# Shaping a nanobody against a chromosome partitioning protein

The target is a chromosome partitioning protein from Alphaproteobacteria.

Target sequence: MQVITIVQTKGGSGKTTTAMLLASAALNLGRRVTLIDGDVNAQLGRWRDSFELAAWESAQKPDWPESLAILSPPESVEGLLSLLEAEEARGVDLVVIDTRPGTHTDTEDFCLISDLVLIPARPVYAEWEMTHRAVLWMDDLRASIAEGERFPAVRVLVMDAGPKIIDAATREGGMAQLPKRDQDVLQEIQRLDHLDVIVPHSRILEQLGYHGPLGPAARANAKAPGGRLLADAITRQLEVAGLVLTGIDEVIPA

Starting nanobody, numbered sequentially along the chain: EVQLLESGGGEVQPGGSLRLSCAASGFTYEDPYMSWYRQAPGKQREWVSVIAPRDRIDYAESVKGRFTISRDNAKNTLYLQMSSLRAEDTAVYYCAKLVWVRVGGIRGTRFYWGQGTLVTVKP

Modelled complex:
């Protein structure tokens, strides 16, 4: 069973979107997934309800996957251990913990028990300080434990990237197309431990409450008359999710 | 292979004391999470105490001030010192360890359990 904690010092859709994306990728591989909604303002705890209320026009809406659970956060180290024990006993393959924003002791407990900590980051000046604070917070947490004790891998995941950000990160001369302050932020992120994958901005990811898990959504729309364009768009996002999950599997320490 | 072996259970009078031991072996990392659980007859298993990272120690409310968890890293042994024992403390006591394990070249998290040791507090 793998345990991944998603942290950010600022509230926003990046953490919740990342949890839903990882769940979609893992489910598409036949894995059992549990999401823990640690952020009371996050959409994660409402995802199933939003999907069940969504009115699909032409495709038959699939059932919520039996292999996906969404649970309330534990309030103690005991609650955390008991929850993880129960999920392992159920044969869960992946636990993803979506945390409340900011630097809290309960979030540190989630990080320390995890295999990997993900920091979703939009590589823009307005959000850089919050991303940098999250990285420094994980460095401080690492310094607070004994040498030789387990510590999770920590990685930045570039999220919600526009075409100019993708171009700046991947093409010669693309960096010059950004405002100087955004160039500086992207360069700082590139110096950090980050996943190689960049998650593009997507309307599909903005509508996860409507679509539900991406695998079932792609298959259902592919069967519907006129649903092929939407199914292809969903499938492209699922492929990006698969690249994120592959990057995670390569980073988790042996 | 990770192995956990509990010992030190037995019968005691109310207000008595026992010391439980858990010998642990077969792990790759210094995994800081070690805990005690108990299961009374006909009840669900309940958490008793934990040692967590940064020397954090916590106890179930029902045992605070009466039980003391400790470990000896040189002996690779977890302890539970129980005092002021009550009839409701009668249970099978299990030690548990959260361990990073490698399966098929992929690292994951797994719980390991001992076989348990019986503690009986006479009425």
């Amino acid at each position: 069973m793998q345990v991944i904690t998603i942290v950010q010092t600022k509230g926003g859709s990046g953490k919740t979107t990342t949890a839903m994306l990882l769940a979609s990728a893992a489910l598409n591989l036949g894995r059992r997934v549990t999401l823990i909604d640690g952020d009371v303002n996050a959409q994660l705890g409402r995802w199933r309800d939003s999907f069940e209320l969504a009115a699909w026009e032409s495709a038959q809406k699939p059932d919520w996957p039996e292999s996906l659970a969404i649970l309330s956060p534990p309030e103690s180290v005991e609650g955390l251990l008991s929850l993880l024990e129960a999920e392992e006993a159920r044969g869960v393959d992946l636990v993803v913990i979506d945390t409340r924003p900011g630097t809290h002791t309960d979030t540190e407990d989630f990080c320390l028990i995890s295999d990997l900590v993900l920091i979703p980051a939009r590589p823009v000046y307005a959000e850089w300080e919050m991303t940098h604070r999250a990285v420094l917070w994980m460095d401080d947490l690492r310094a607070s434990i004994a040498e030789g004790e387990r510590f999770p891998a920590v990685r930045v995941l570039v999220m919600d990237a526009g075409p100019k950000i993708i171009d700046a990160a991947t093409r010669e001369g693309g960096m010059a197309q950004l405002p100087k302050r955004d160039q500086d932020v992207l360069q700082e992120i590139q110096r950090l431990d980050h996943l190689d994958v960049i998650v593009p901005h997507s309307r599909i990811l903005e509508q996860l409450g409507y679509h539900g898990p991406l695998g079932p959504a792609a298959r259902a729309n592919a069967k519907a008359p006129g649903g092929r364009l939407l199914a292809d768009a969903i499938t492209r996002q699922l492929e990006v999710a698969g690249l994120v999950l592959t990057g995670i599997d390569e980073v988790i320490p042996a | 292979e990770v192995q956990l072996l509990e010992s030190g259970g037995g019968e005691v009078q109310p207000g008595g004391s026992l010391r439980l031991s858990c010998a642990a072996s077969g792990f790759t990392y210094e995994d800081p999470y070690m805990s005690w659980y108990r299961q009374a007859p006909g009840k669900q298993r309940e958490w008793v105490s934990v040692i967590a990272p940064r020397d954090r120690i916590d106890y179930a409310e029902s045992v605070k001030g009466r039980f003391t968890i400790s470990r000896d890293n040189a002996k690779n042994t977890l302890y539970l010192q129980m005092s002021s024992l009550r009839a409701e403390d009668t249970a099978v006591y299990y030690c548990a360890k959260l361990v990073w394990v490698r399966v098929g070249g992929i690292r994951g998290t797994r719980f390991y359990w001992g076989q348990g040791t019986l503690v009986t507090v006479k009425p």

Every structure and effect on binding described here comes from computation, not experiment.

## CDR2 and the surface around target L112

Step 1. Does P53Q, in the binder's CDR2, strengthen binding to the target?

Prediction: No, binding stays about the same. Like proline, glutamine rests against target L112, and it adds a hydrogen bond to the backbone of target R150. Other contacts shift, including a lost salt bridge between binder R71 and target E149, so gains and losses may cancel. P53 stays.

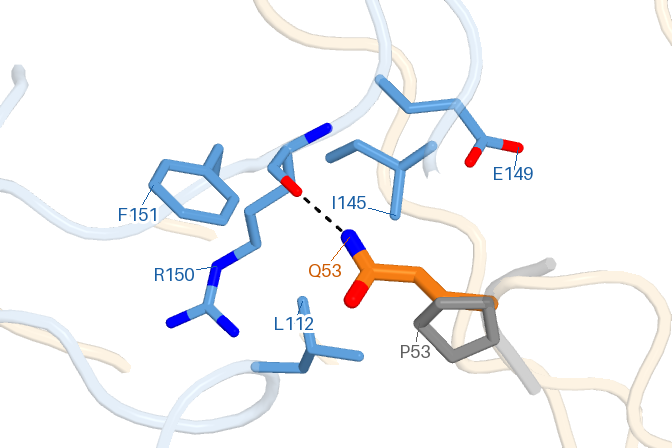
P53Q, with the old side chain gray, the new one orange, and target residues including L112, E149 and R150 blue. Only one of the repeated predictions is pictured each time, with dashes for its possible hydrogen bonds; the text goes by what most predictions agree on, which may be fewer bonds.

Step 2. Is R54T, next along CDR2, a replacement I'd regret ordering?

Prediction: Probably; binding gets much worse. R54 forms a salt bridge with target E108 and lies against target S144 and I145. With threonine, the binder cannot be placed reliably. A short, neutral side chain presumably lacks the reach and charge this site favors.

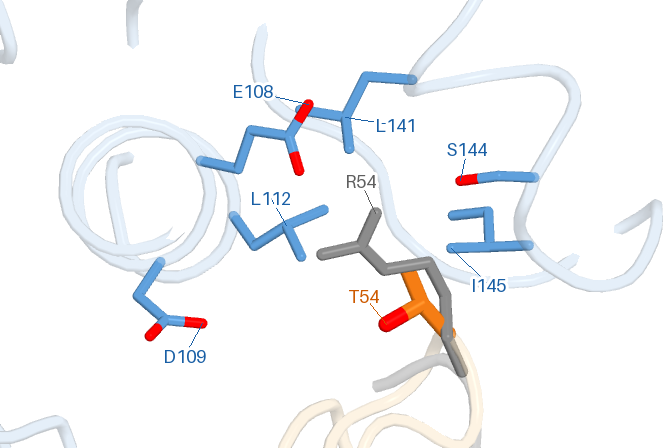
R54T beside target E108, S144 and I145.

Step 3. Would P53R be a gain or a loss for binding?

Prediction: A loss. Proline touches target L112, whereas the arginine variant has no dependable bound structure. Since glutamine is tolerated, losing the proline ring is unlikely to be the whole cause. Another positive charge beside binder R54 may be unfavorable.

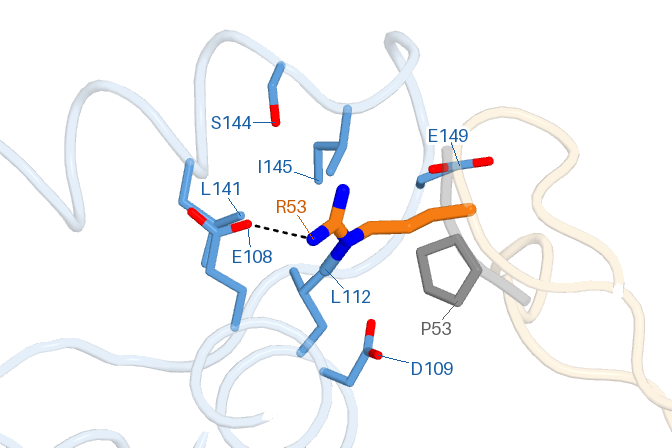
P53R near target E108, D109 and L112.

## CDR3 beside target D115 and R150

Step 4. If the CDR3 variant W100S were built, would it bind better than the best design so far?

Prediction: Most likely, yes. Tryptophan hydrogen-bonds to target D115 and spreads over target D115, R150, F151 and P152. Serine keeps only the R150 contact, while binder L98 newly meets target L81. The smaller residue may let the loop settle differently, though the contacts alone do not explain the gain. W100S is carried forward.

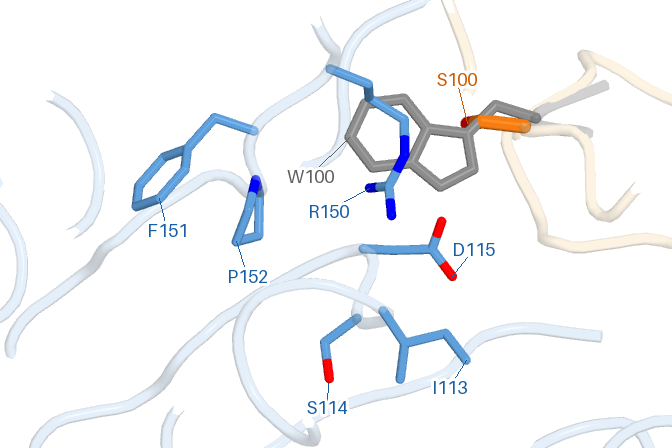
W100S beside target D115, R150, F151 and P152.

## The target's helices and the loop at R150

Step 5. Does Y33K, in CDR1, outperform the best design so far at binding?

Prediction: No, it underperforms badly. Y33 covers a hydrophobic patch formed by target V77, L81 and I113, and the lysine variant finds no convincing fit. Lysine probably cannot replace the broad ring, and burying its charge among these side chains would be costly.

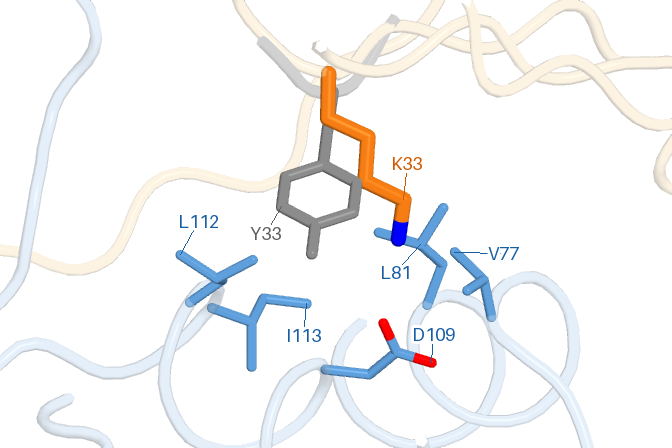
Y33K laid onto the earlier design's pose, near target V77, L81 and I113.

Step 6. Does F111A, in CDR3, strengthen binding?

Prediction: No, binding gets far weaker. F111 lies along a target helix at L81, L84 and E85, and its backbone hydrogen-bonds to target E88. With alanine, the binder's placement becomes uncertain. A methyl group likely leaves much of the leucine surface uncovered.

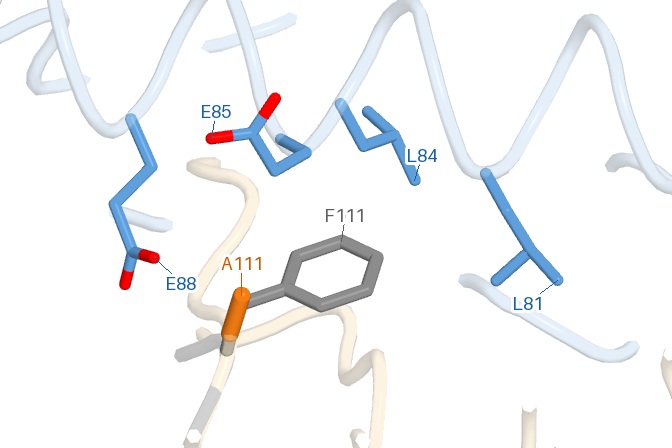
F111A laid onto the earlier design's pose, beside target L81, L84, E85 and E88.

Step 7. Would I regret ordering the CDR2 replacement R54I?

Prediction: Probably; binding gets worse. Isoleucine touches target L112 and S144 but gives up arginine's salt bridge to target E108 and its contact with target I145. It may preserve more nonpolar packing than threonine does, yet both results suggest that arginine's charge and length matter.

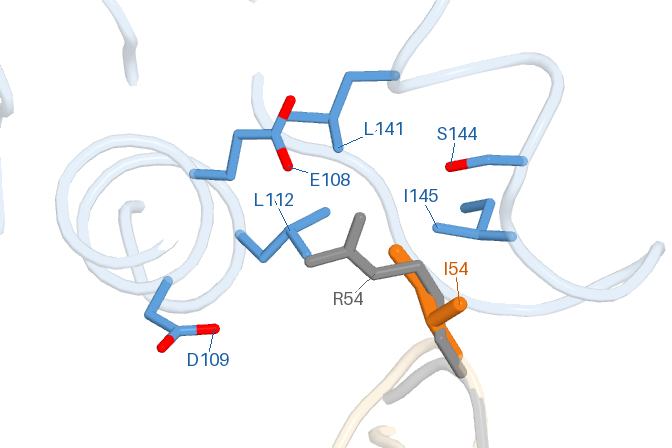
R54I among target E108, L112, S144 and I145.

Step 8. Would P32N, in CDR1, be a gain or a loss for binding?

Prediction: A loss. Proline sits against target E149. Asparagine instead contacts target R150 and hydrogen-bonds to its backbone, while binder D31 loses its salt bridge to that arginine. The new bond may not repay the cost of stripping water from a polar amide.

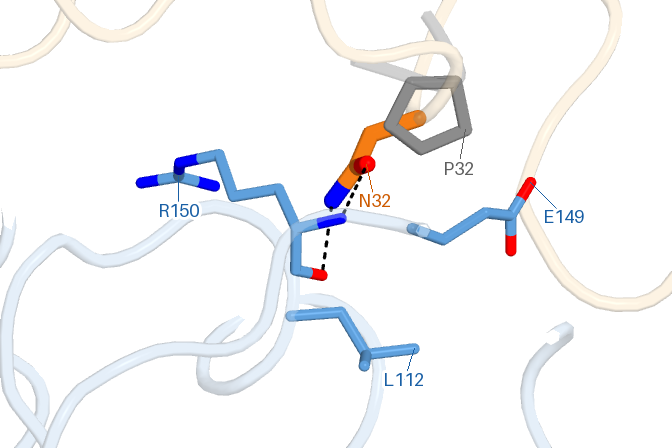
P32N beside target L112, E149 and R150.

Step 9. Assuming the CDR3 variant F111T were built, would it beat the best design so far?

Prediction: Probably not; it would fall far short. The ring that covers target L81 and L84 is gone, and no trustworthy complex emerges. Threonine fares much as alanine does, suggesting that this position needs a large hydrophobic side chain.

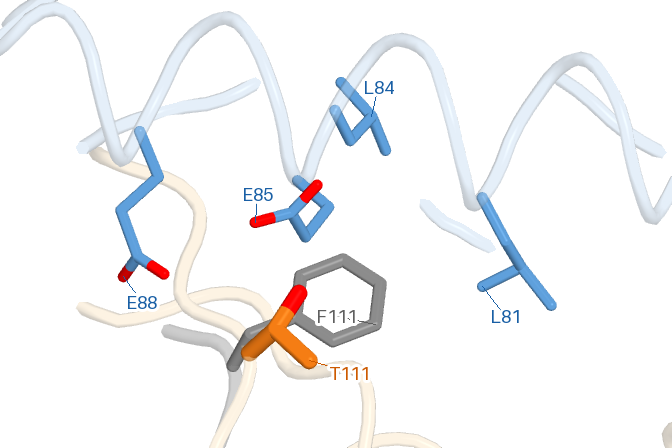
F111T laid onto the earlier design's pose, next to target L81, L84, E85 and E88.

Step 10. Does the CDR2 variant P53M outperform the best design so far?

Prediction: No, it underperforms by a wide margin. Methionine might seem suited to take over proline's contact with target L112, but the variant has no reliable binding arrangement. Similarly sized glutamine is tolerated, so bulk alone is an unlikely cause, and the contacts leave this result unexplained.

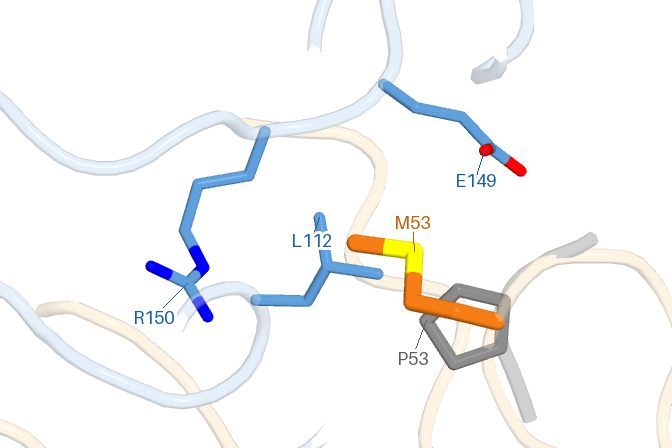
P53M near target L112, E149 and R150.

Step 11. Does P32L, in CDR1, strengthen binding to the target?

Prediction: Yes, it strengthens binding. Leucine trades proline's contact with target E149 for packing against target I113 and R150. Elsewhere, binder L98 reaches target L84, binder T109 meets target V3, and binder R45 forms a salt bridge with target E85. Binder E30 loses its contact with target E149 and its backbone hydrogen bond with target R150.

Binder D31 loses its salt bridge here just as it does with asparagine, so that loss cannot separate the two outcomes. The likelier difference is leucine's nonpolar reach toward target I113. P32L joins W100S.

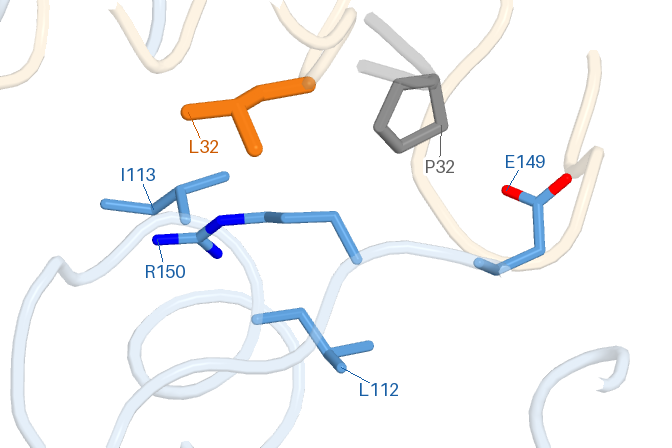
P32L among target L112, I113, E149 and R150.

## CDR3 and the target's chain ends

Step 12. Is S100W, which restores the CDR3 tryptophan, something I'd regret ordering?

Prediction: Not really; binding is essentially unchanged. Both residues touch target R150. Tryptophan regains its hydrogen bond to target D115, but binder T109 loses its own, and binder R45 and V50 lose contacts with target E85 and L81, respectively. Serine's earlier advantage seems to depend on context, here the residue at binder position 32. S100 stays.

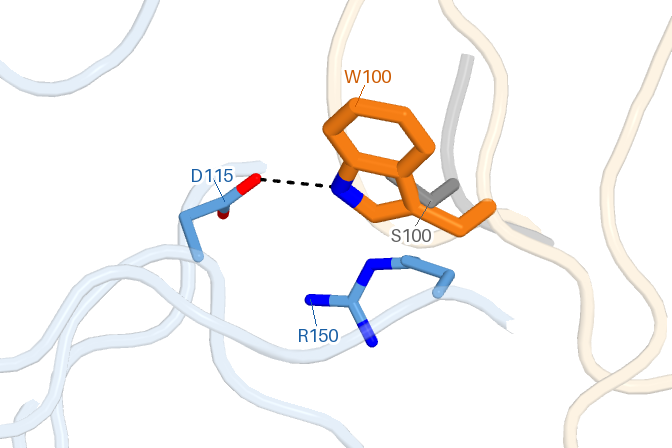
S100W beside target D115 and R150.

Step 13. Would R107F, in CDR3, be a gain or a loss for binding?

Prediction: A loss. The backbone of R107 hydrogen-bonds to target Q2. Phenylalanine instead leans on target P253, and the hydrogen bond from binder T109 to target D115 disappears. The ring may draw the loop out of position, which would explain how a side-chain replacement costs a backbone bond.

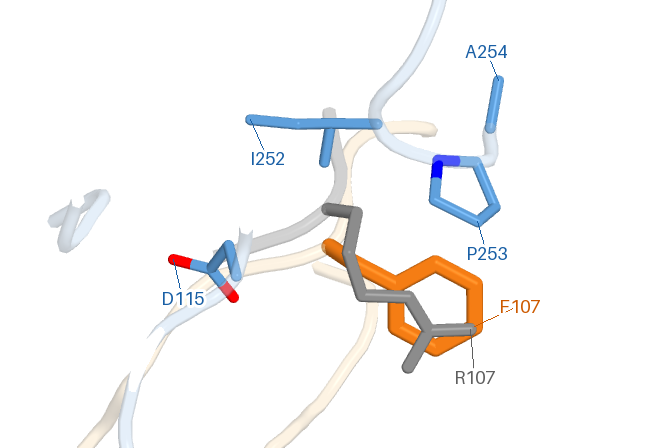
R107F near target D115, I252, P253 and A254.

Step 14. If the CDR3 variant T109I were built, would it beat the best design so far at binding?

Prediction: Most likely, yes. Isoleucine keeps the backbone-to-backbone hydrogen bond with target M1 and the contact with target V3. It gives up threonine's hydrogen bonds to target D115 and the backbone of target I113, and binder R45 and V50 lose their respective contacts with target E85 and L81.

No new contact accounts for the gain. Isoleucine, branched like threonine but wholly nonpolar, may simply suit target V3 better. T109I is carried forward.

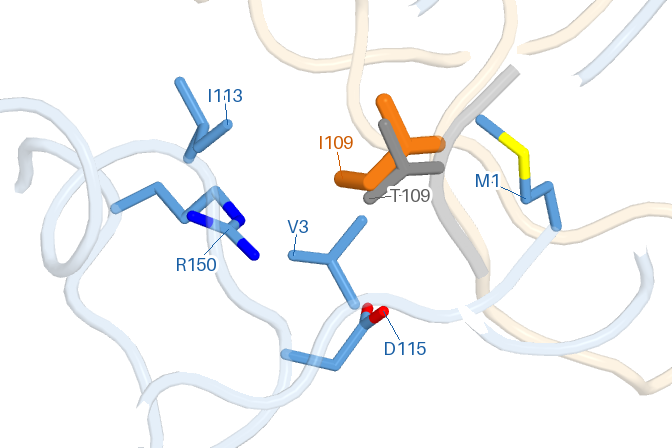
T109I beside target M1, V3, I113 and D115.

## The base of CDR3 against target L81 and L84

Step 15. Does the L98F variant outperform the best design so far at binding?

Prediction: No, it underperforms severely. L98 nestles against target L81 and L84. Phenylalanine keeps both contacts and also reaches target E85 and I113. However, binder L32 parts from target I113, binder R54 from target L112, and binder R110 from target E88. The larger ring probably acts as a wedge, gaining contacts at the expense of the wider interface. L98 stays.

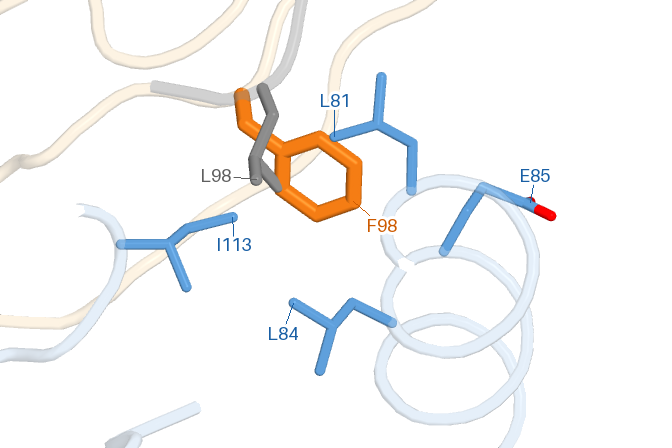
L98F among target L81, L84, E85 and I113.

## The whole interface

The best design overall is P32L/W100S/T109I, predicted with a confidently modelled interface to bind far better than the starting nanobody.

Final sequence: EVQLLESGGGEVQPGGSLRLSCAASGFTYEDLYMSWYRQAPGKQREWVSVIAPRDRIDYAESVKGRFTISRDNAKNTLYLQMSSLRAEDTAVYYCAKLVSVRVGGIRGIRFYWGQGTLVTVKP

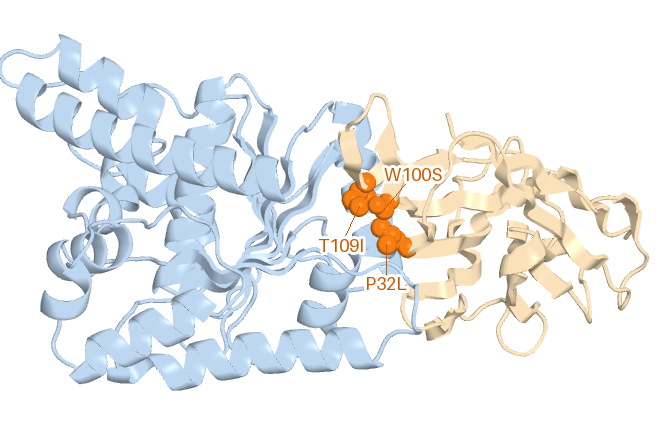
The final complex, with the target pale blue, the binder pale orange, and the side chains of P32L/W100S/T109I as orange spheres.

The predictions favor a binder that covers the target's hydrophobic V77, L81, L84 and I113, using aromatic rings at binder positions 33 and 111 and leucines at 32 and 98. They also favor arginine at binder position 54 to reach target E108. Along CDR3, R107 and I109 make backbone hydrogen bonds to the target's N-terminus, with a nonpolar side chain preferred at 109. Binder position 100 accepts serine or tryptophan once L32 is present, and 53 accepts proline or, in the starting design, glutamine.

In the binder, the predictions argue against lysine at 33, small residues at 111, shorter neutral residues at 54, asparagine at 32, arginine or methionine at 53, and phenylalanine at 98 or 107. They tend to reward nonpolar side chains that fit without displacing their neighbors, while an extra hydrogen bond or a bigger ring is no guarantee of a gain.